# Side-chain replacements in a nanobody against a DUF1036 protein

The starting design is a 120-residue nanobody (VHH) set against a DUF1036 domain-containing protein from Nonomuraea fuscirosea. All structures and outcomes here come from computation, and none from measurement.

Target sequence: MTLWLANRTSSRVAAAITFADRSLCGGEGGDYHVRGWWNIDPGVRIQVDSRDLADVGRFWYSHGHSVTGETAPSGFQYACPPQRFDRCWLIWSSDGIPRFFKEHVVTGDDLTIDFTQAG

Starting design: QVQLQESGGGLVQPGGSLRLSCTASESISSFYYVGWYRQISGKERELVARIFIGDGRTDYSDSVKGRFTITRDNTKNTVYLQMNSLKRGDTAVYYCNAFWISDDRMRNIWGQGTQVTVSS

Backbone model:
């Protein structure tokens, strides 16, 4: 009933997640909450949200990168700072690094997002 | 389905100016933002400028601050990029992008791109 991130690459992955949050990010915040970073060693999976995903939202978005680049260089962009961040989607600065976020559709209460080798 | 049409690209000398237009097939009032990105040959697409439709706030990349100005005309469903003091390094294909959320889903669309070439 939770969200898992799994690193299926040979390098450490820095991951970020975007999800619906109208209570915190409604109006000019863009209805979506964006958080990073989770640093995930090769072959490891971690739980990043214990809520029933359908109660949060049907569409979840993920970003991952390693020293070899982004795992999915397409989709929606957010300018991510290099340090840990916890913001609303429409609140970012031009000095961040544009990072791509991939859409995932929740069809049940659980989701595992697999990061695979880029490219 | 919403569509974006760019225009205004072309060939210009260094120091010159161009004005790009991006016209949406529907009202832009439902968008969260409209922006211009560019792809310099051999590089990834990068943000140039964007305007938030709700409050008019703007973001610019550092490479264009002070030279480029993004504006909107909601009555014409059009966003403009005024490009002044153009440099050879501004040569790229420029793409319009609009972003919004509908039915709890992030959505965006891209135009087809317009070529800007700065050369003497």
């Amino acid at each position: 009933m939770t969200l898992w991130l799994a690193n299926r690459t040979s390098s450490r992955v820095a991951a970020a997640i975007t999800f619906a949050d109208r209570s915190l990010c409604g109006g000019e915040g863009g209805d979506y909450h964006v958080r990073g970073w989770w640093n995930i060693d090769p072959g490891v999976r971690i739980q990043v949200d214990s809520r029933d995903l359908a109660d949060v939202g049907r569409f979840w978005y993920s970003h991952g990168h390693s020293v070899t680049g982004e795992t999915a260089p397409s989709g929606f962009q957010y300018a991510c700072p290099p340090q840990r961040f916890d913001r609303c989607w429409l609140i970012w600065s031009s000095d961040g690094i544009p990072r791509f976020f991939k859409e995932h559709v929740v069809t049940g209460d659980d989701l595992t997002i697999d990061f695979t080798q880029a490219g | 389905q919403v569509q974006l049409q760019e225009s205004g690209g072309g060939l210009v000398q260094p120091g010159g100016s161009l004005r790009l237009s991006c016209t949406a097939s529907e009202s832009i009032s439902s968008f969260y933002y409209v922006g211009w990105y560019r792809q310099i040959s051999g590089k990834e697409r990068e943000l140039v400028a964007r305007i938030f439709i709700g409050d008019g706030r703007t973001d610019y990349s550092d490479s264009v601050k002070g030279r480029f100005t993004i504006t909107r005309d909601n009555t014409k469903n059009t966003v403009y990029l005024q490009m002044n003091s153009l440099k050879r390094g501004d040569t790229a294909v420029y793409y319009c992008n609009a972003f919004w959320i509908s039915d709890d889903r992030m959505r965006n669309i891209w135009g087809q791109g317009t070529q800007v070439t700065v050369s003497s």

Numbering is sequential along each chain and follows no antibody scheme.

The binder's CDR3 lies across a largely aromatic surface. Its M106 sits among target T18, Y32, Y61, F76 and W89, and its F99 meets target F76, W89 and L90. Alongside, binder D104 and R105 form salt bridges with target R22 and E103, respectively. CDR1 and CDR2 gather around target loop residue L90, while binder L47 and R50 rest against target W92.

## Step 1: R105V+M106E

The binder is altered by R105V+M106E, and its predicted grip loosens. The variant has no reliable pose, so the explanation is inferred from the old contacts. Valine cannot keep the salt bridge to target E103, and glutamate would bring a charge into the aromatic pocket that methionine occupies. Either CDR3 replacement could be responsible.

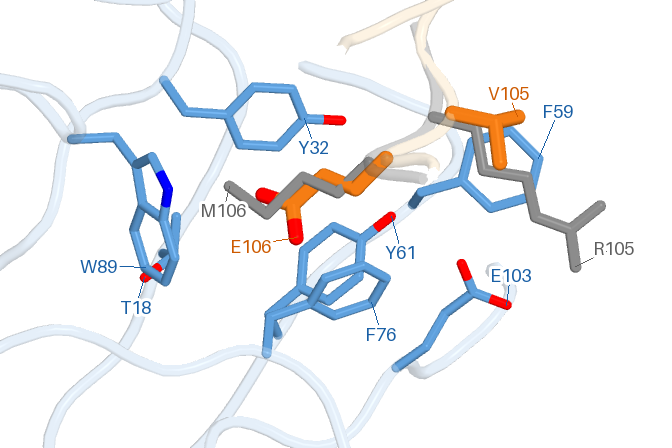
R105V+M106E laid onto the earlier pose near target Y61, F76, W89 and E103, with old side chains gray, new ones orange and target residues blue. Dashes in these pictures mark polar contacts in a single prediction; the text counts only contacts that most of the models share.

## Step 2: R57M

In predicted binding, the R57M variant is impaired relative to the starting design. Binder R57, in CDR2, hydrogen-bonds to the backbone of target L90. Methionine keeps much of the length but cannot donate that bond, a plausible cause, although the variant's placement is uncertain.

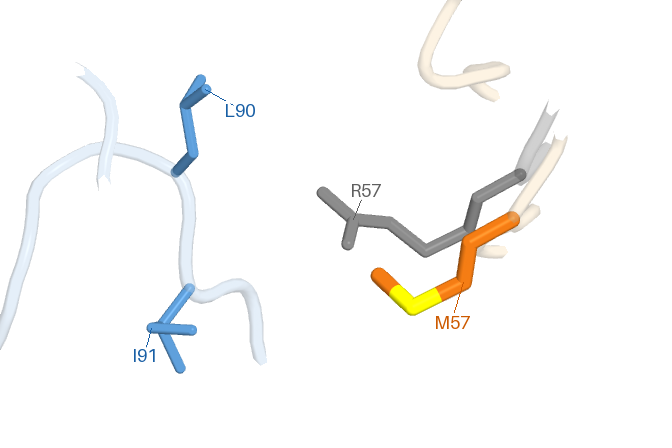
R57M beside target L90 and I91.

## Step 3: R105Y

The R105Y form is predicted to grip far less tightly than the starting design. Arginine both lies against target F59 and pairs with target E103. Tyrosine might supply the packing but has no positive charge, which suggests that the salt bridge matters. No dependable pose emerges to confirm this.

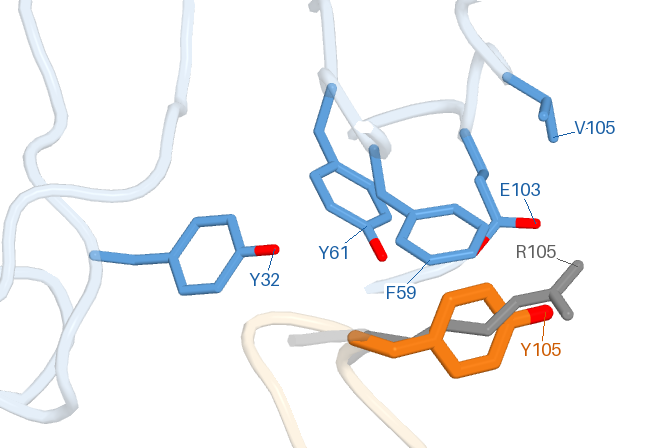
R105Y laid onto the earlier pose near target F59, Y61 and E103.

## Step 4: Y32N

With Y32N in CDR1, engagement with the target likely intensifies. The tyrosine touches target G30 and L90 and hydrogen-bonds to target D31, whereas asparagine keeps only the L90 contact. Meanwhile, binder R57 gains a salt bridge to target E28, so the smaller residue may let the neighbouring loops settle more favorably. Y32N is carried forward.

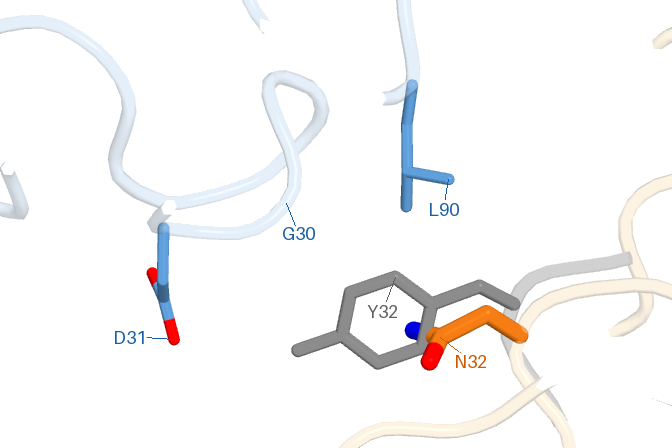
Binder Y32N beside target G30, D31 and L90.

## Step 5: R57D+R107P

Modelling places R57D+R107P far below the best design so far, with no settled pose. Aspartate would turn the attraction between binder R57 and target E28 into repulsion. Binder R107 only grazes target F76, but proline there could distort CDR3. The two effects cannot be separated.

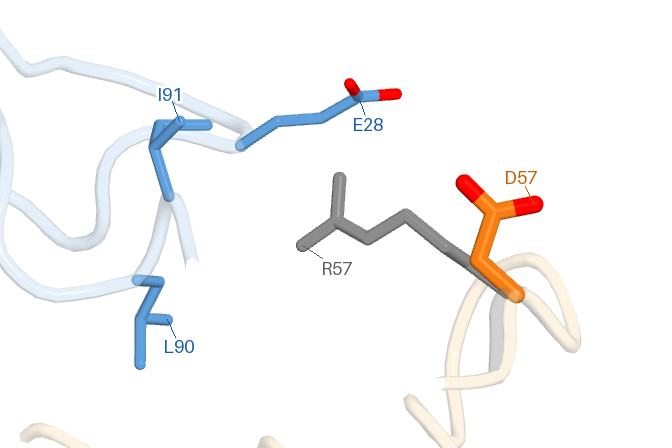
R57D laid onto the earlier pose near target E28, L90 and I91.

## Step 6: R57K+R105Y

R57K+R105Y likely makes a much poorer binder than the best design so far. Lysine keeps the charge facing target E28 but lacks arginine's broad hydrogen-bonding group, and tyrosine again gives up the pairing with target E103. The pose is unresolved, and since R105Y fares badly alone, this says little about lysine.

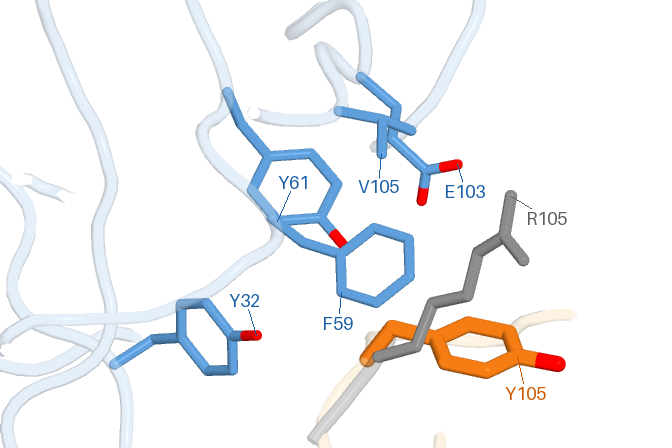
R105Y beside target F59, Y61 and E103.

## Step 7: Y33F

Y33F alters CDR1, and the modelled grip tightens. Both rings lie against target L90, so the hydroxyl appears unnecessary beside this nonpolar side chain. Binder R57 adds a hydrogen bond to the backbone of target E28, while binder I101 leaves target G30, so the benefit may be partly indirect. The best design so far now carries Y32N+Y33F.

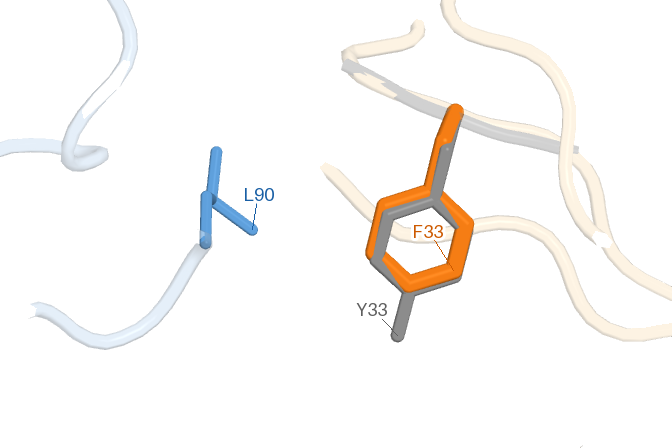
Y33F beside target L90.

## Step 8: M106L

Computed binding of the M106L variant is greatly impaired. Leucine keeps the contacts with target Y32, Y61 and F76, including the backbone hydrogen bond to Y61, but no longer reaches target W89. Binder N32 also loses target L90, and binder R57 its bond to the target E28 backbone. This pocket seems to need methionine's length and flexibility as well as its hydrophobicity.

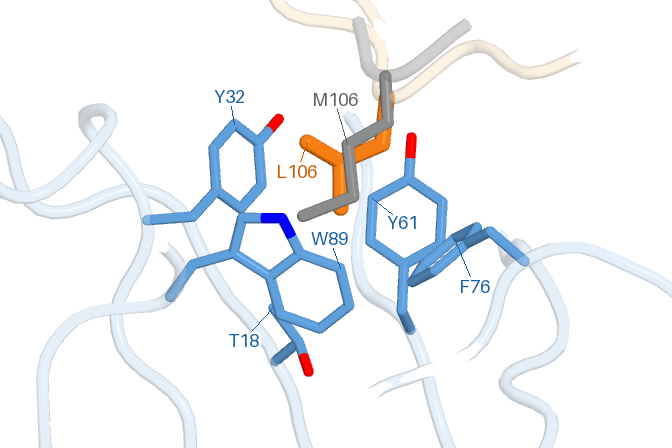
M106L among target T18, Y32, Y61, F76 and W89.

## Step 9: D104I

The D104I form is expected to hold the target less tightly than the best design so far. The backbone hydrogen bond to target Y32 survives, but the salt bridge to R22, on a target helix, disappears. Leaving that charge beside a nonpolar residue probably costs more than a regained contact between binder I101 and target G30 returns.

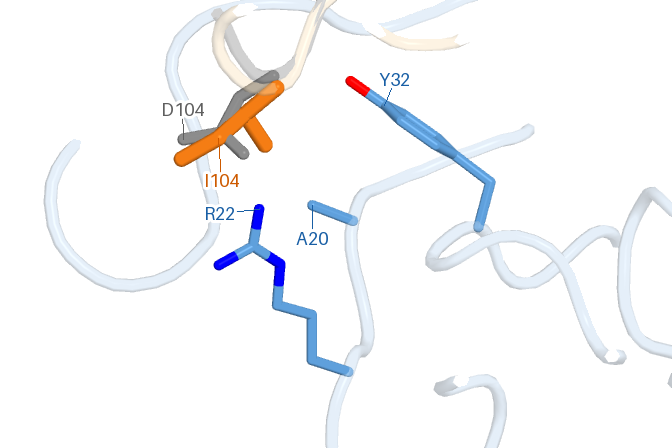
D104I beside target A20, R22 and Y32.

## Step 10: N108L

With N108L in CDR3, engagement likely fades sharply. Leucine rests against target F76 just as asparagine does, so the local contacts do not explain the drop. Farther away, binder R50 loses a hydrogen bond to the target L90 backbone and binder R57 its salt bridge to target E28, hinting at a shifted fit.

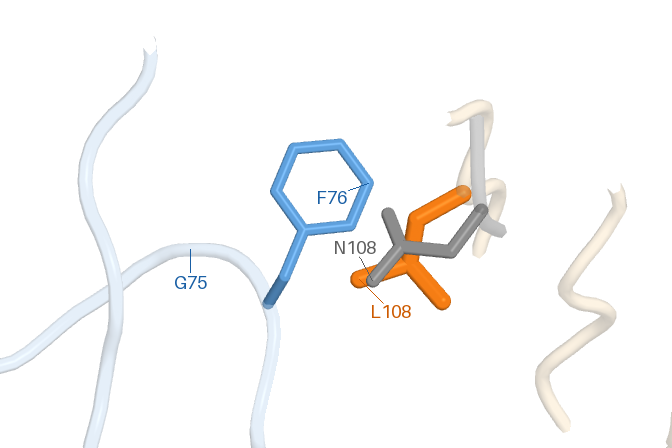
N108L beside target G75 and F76.

## Step 11: D55N+R105T

The prediction puts D55N+R105T far below the best design so far and yields no trustworthy pose. Neutralizing binder D55 in CDR2 should ease repulsion from target E28, but threonine is too short and uncharged to replace arginine against target F59 and E103. Earlier steps make R105T the likelier cause, though neither replacement is isolated.

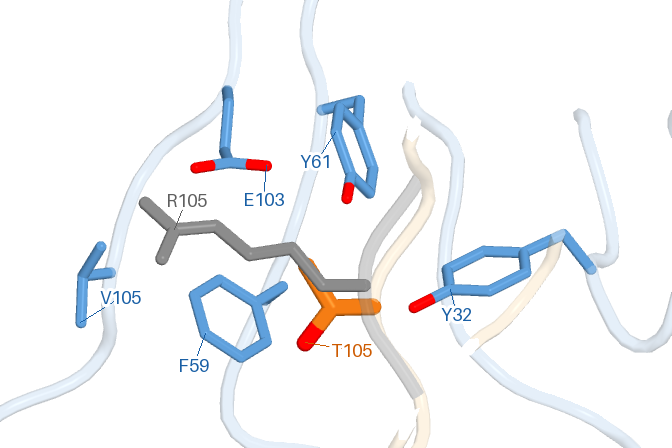
R105T beside target F59, Y61 and E103.

## Step 12: R50I

R50I in CDR2 likely gives a poorer binder than the best design so far. Isoleucine trades arginine's hydrogen bond to the target L90 backbone for contact with target W92, which binder F33 and F52 now also touch. Binder R57 loses both links to target E28. The added nonpolar contact apparently cannot make up for these polar bonds.

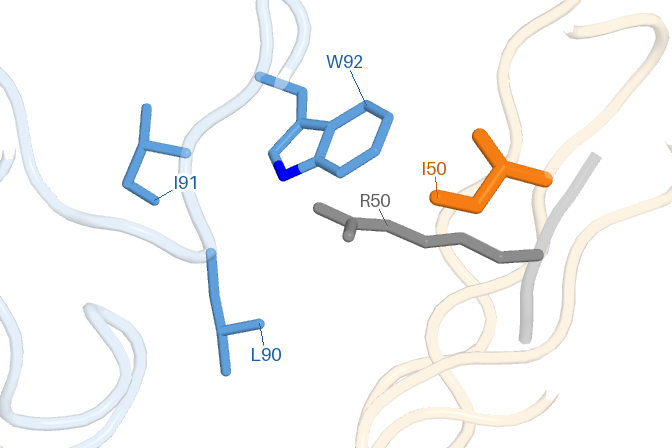
R50I beside target L90, I91 and W92.

## Step 13: D59N

D59N changes CDR2, and the computed grip loosens. Either side chain lies against target W92, but with asparagine, binder R50 releases the target L90 backbone and binder R57 releases target E28. The aspartate's negative charge may help to position these arginines.

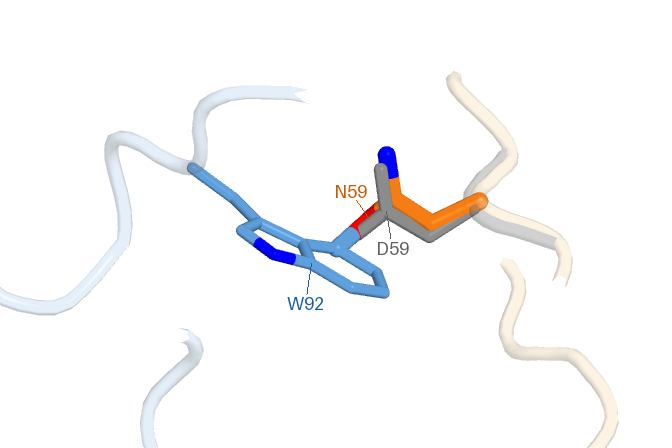
D59N beside target W92, with the old binder laid onto the new pose.

## Step 14: R50G+D104N

Predicted binding is severely impaired in the R50G+D104N variant. Glycine makes no lasting target contact, and asparagine reduces the salt bridge with target R22 to a hydrogen bond. As with R50I, binder F33 and F52 meet target W92 while binder R57 lets go of target E28. Both replacements may contribute.

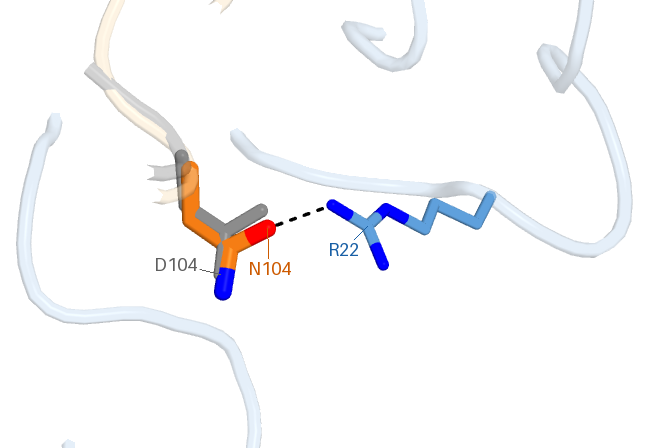
D104N beside target R22.

## Step 15: R107Q+N108Q

The R107Q+N108Q form is predicted to grip more tightly than the best design so far. Binder position 107 only brushes target F76, before and after. Binder Q108 keeps its own contact with F76 and, one methylene longer than asparagine, adds a hydrogen bond to the backbone of target G75. That bond is a plausible source of the gain, but neither replacement is tested alone. Both are carried forward.

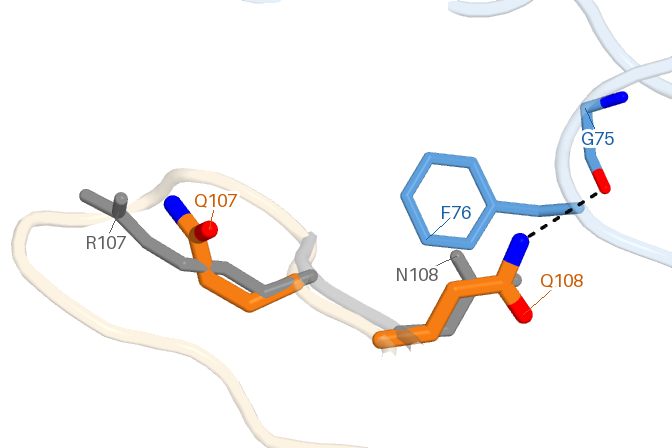
R107Q+N108Q beside target G75 and F76.

## Step 16: R57W

The R57W variant's engagement likely fades steeply. Arginine ties together the backbones of target E28 and L90 and pairs with the E28 carboxylate, whereas the bulky, neutral tryptophan finds no stable partner. Binder framework residue D62 also loses a hydrogen bond to target S94. Size seems a poor substitute for charge and hydrogen bonding here.

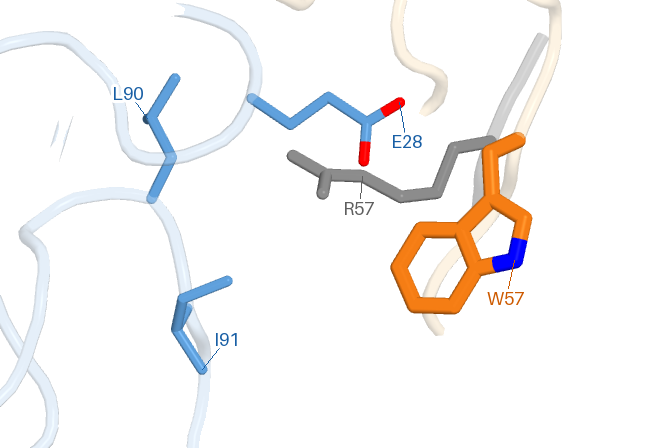
R57W beside target E28, L90 and I91.

## Step 17: R57P+F99H

Computation ranks R57P+F99H far below the best design so far. Proline keeps none of the arginine's bonds to target E28 and L90. In CDR3, the smaller, more polar histidine only skims target F76 and W89, where phenylalanine presses against both and against L90. Either loss could account for much of the drop.

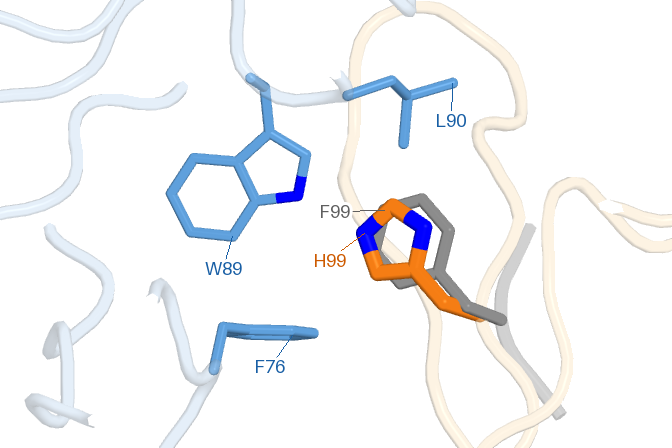
F99H beside target F76, W89 and L90.

## The final design: Y32N+Y33F+R107Q+N108Q

The best design overall comes from step 15. It is predicted to bind far better than the starting design, and its interface is modelled with confidence.

Final design: QVQLQESGGGLVQPGGSLRLSCTASESISSFNFVGWYRQISGKERELVARIFIGDGRTDYSDSVKGRFTITRDNTKNTVYLQMNSLKRGDTAVYYCNAFWISDDRMQQIWGQGTQVTVSS

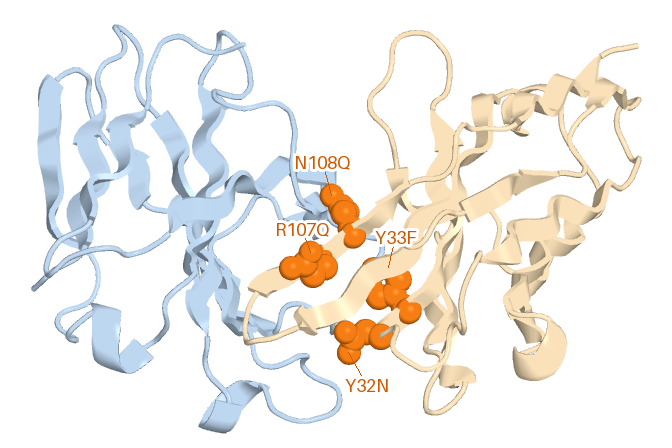
The final complex, with the target pale blue, the binder pale orange and the side chains that differ from the start as orange spheres.

## What this target wants from a binder

The predictions favor a hydrophobic center in CDR3, with binder M106 reaching among target Y32, Y61, F76 and W89, and binder F99 spanning target F76, W89 and L90. Complementary charges flank it: binder D104 for target R22, and binder R105 for target E103. Glutamines at binder 107 and 108 are favored as a pair, with the latter reaching the target G75 backbone.

Around target L90, the models prefer a small polar asparagine at binder 32 and phenylalanine at binder 33 to the original tyrosines. They also favor a charged CDR2, with R50 bonding to the target L90 backbone, R57 bridging target E28 and L90, and D59 possibly supporting both.

The predictions argue against removing these charges, putting leucine at binder 106 or 108, or trading polar bonds for extra packing on target W92. Even conservative replacements deserve a look across the whole interface, because several that keep their local contacts still pull binder R57 out of its pairing with target E28.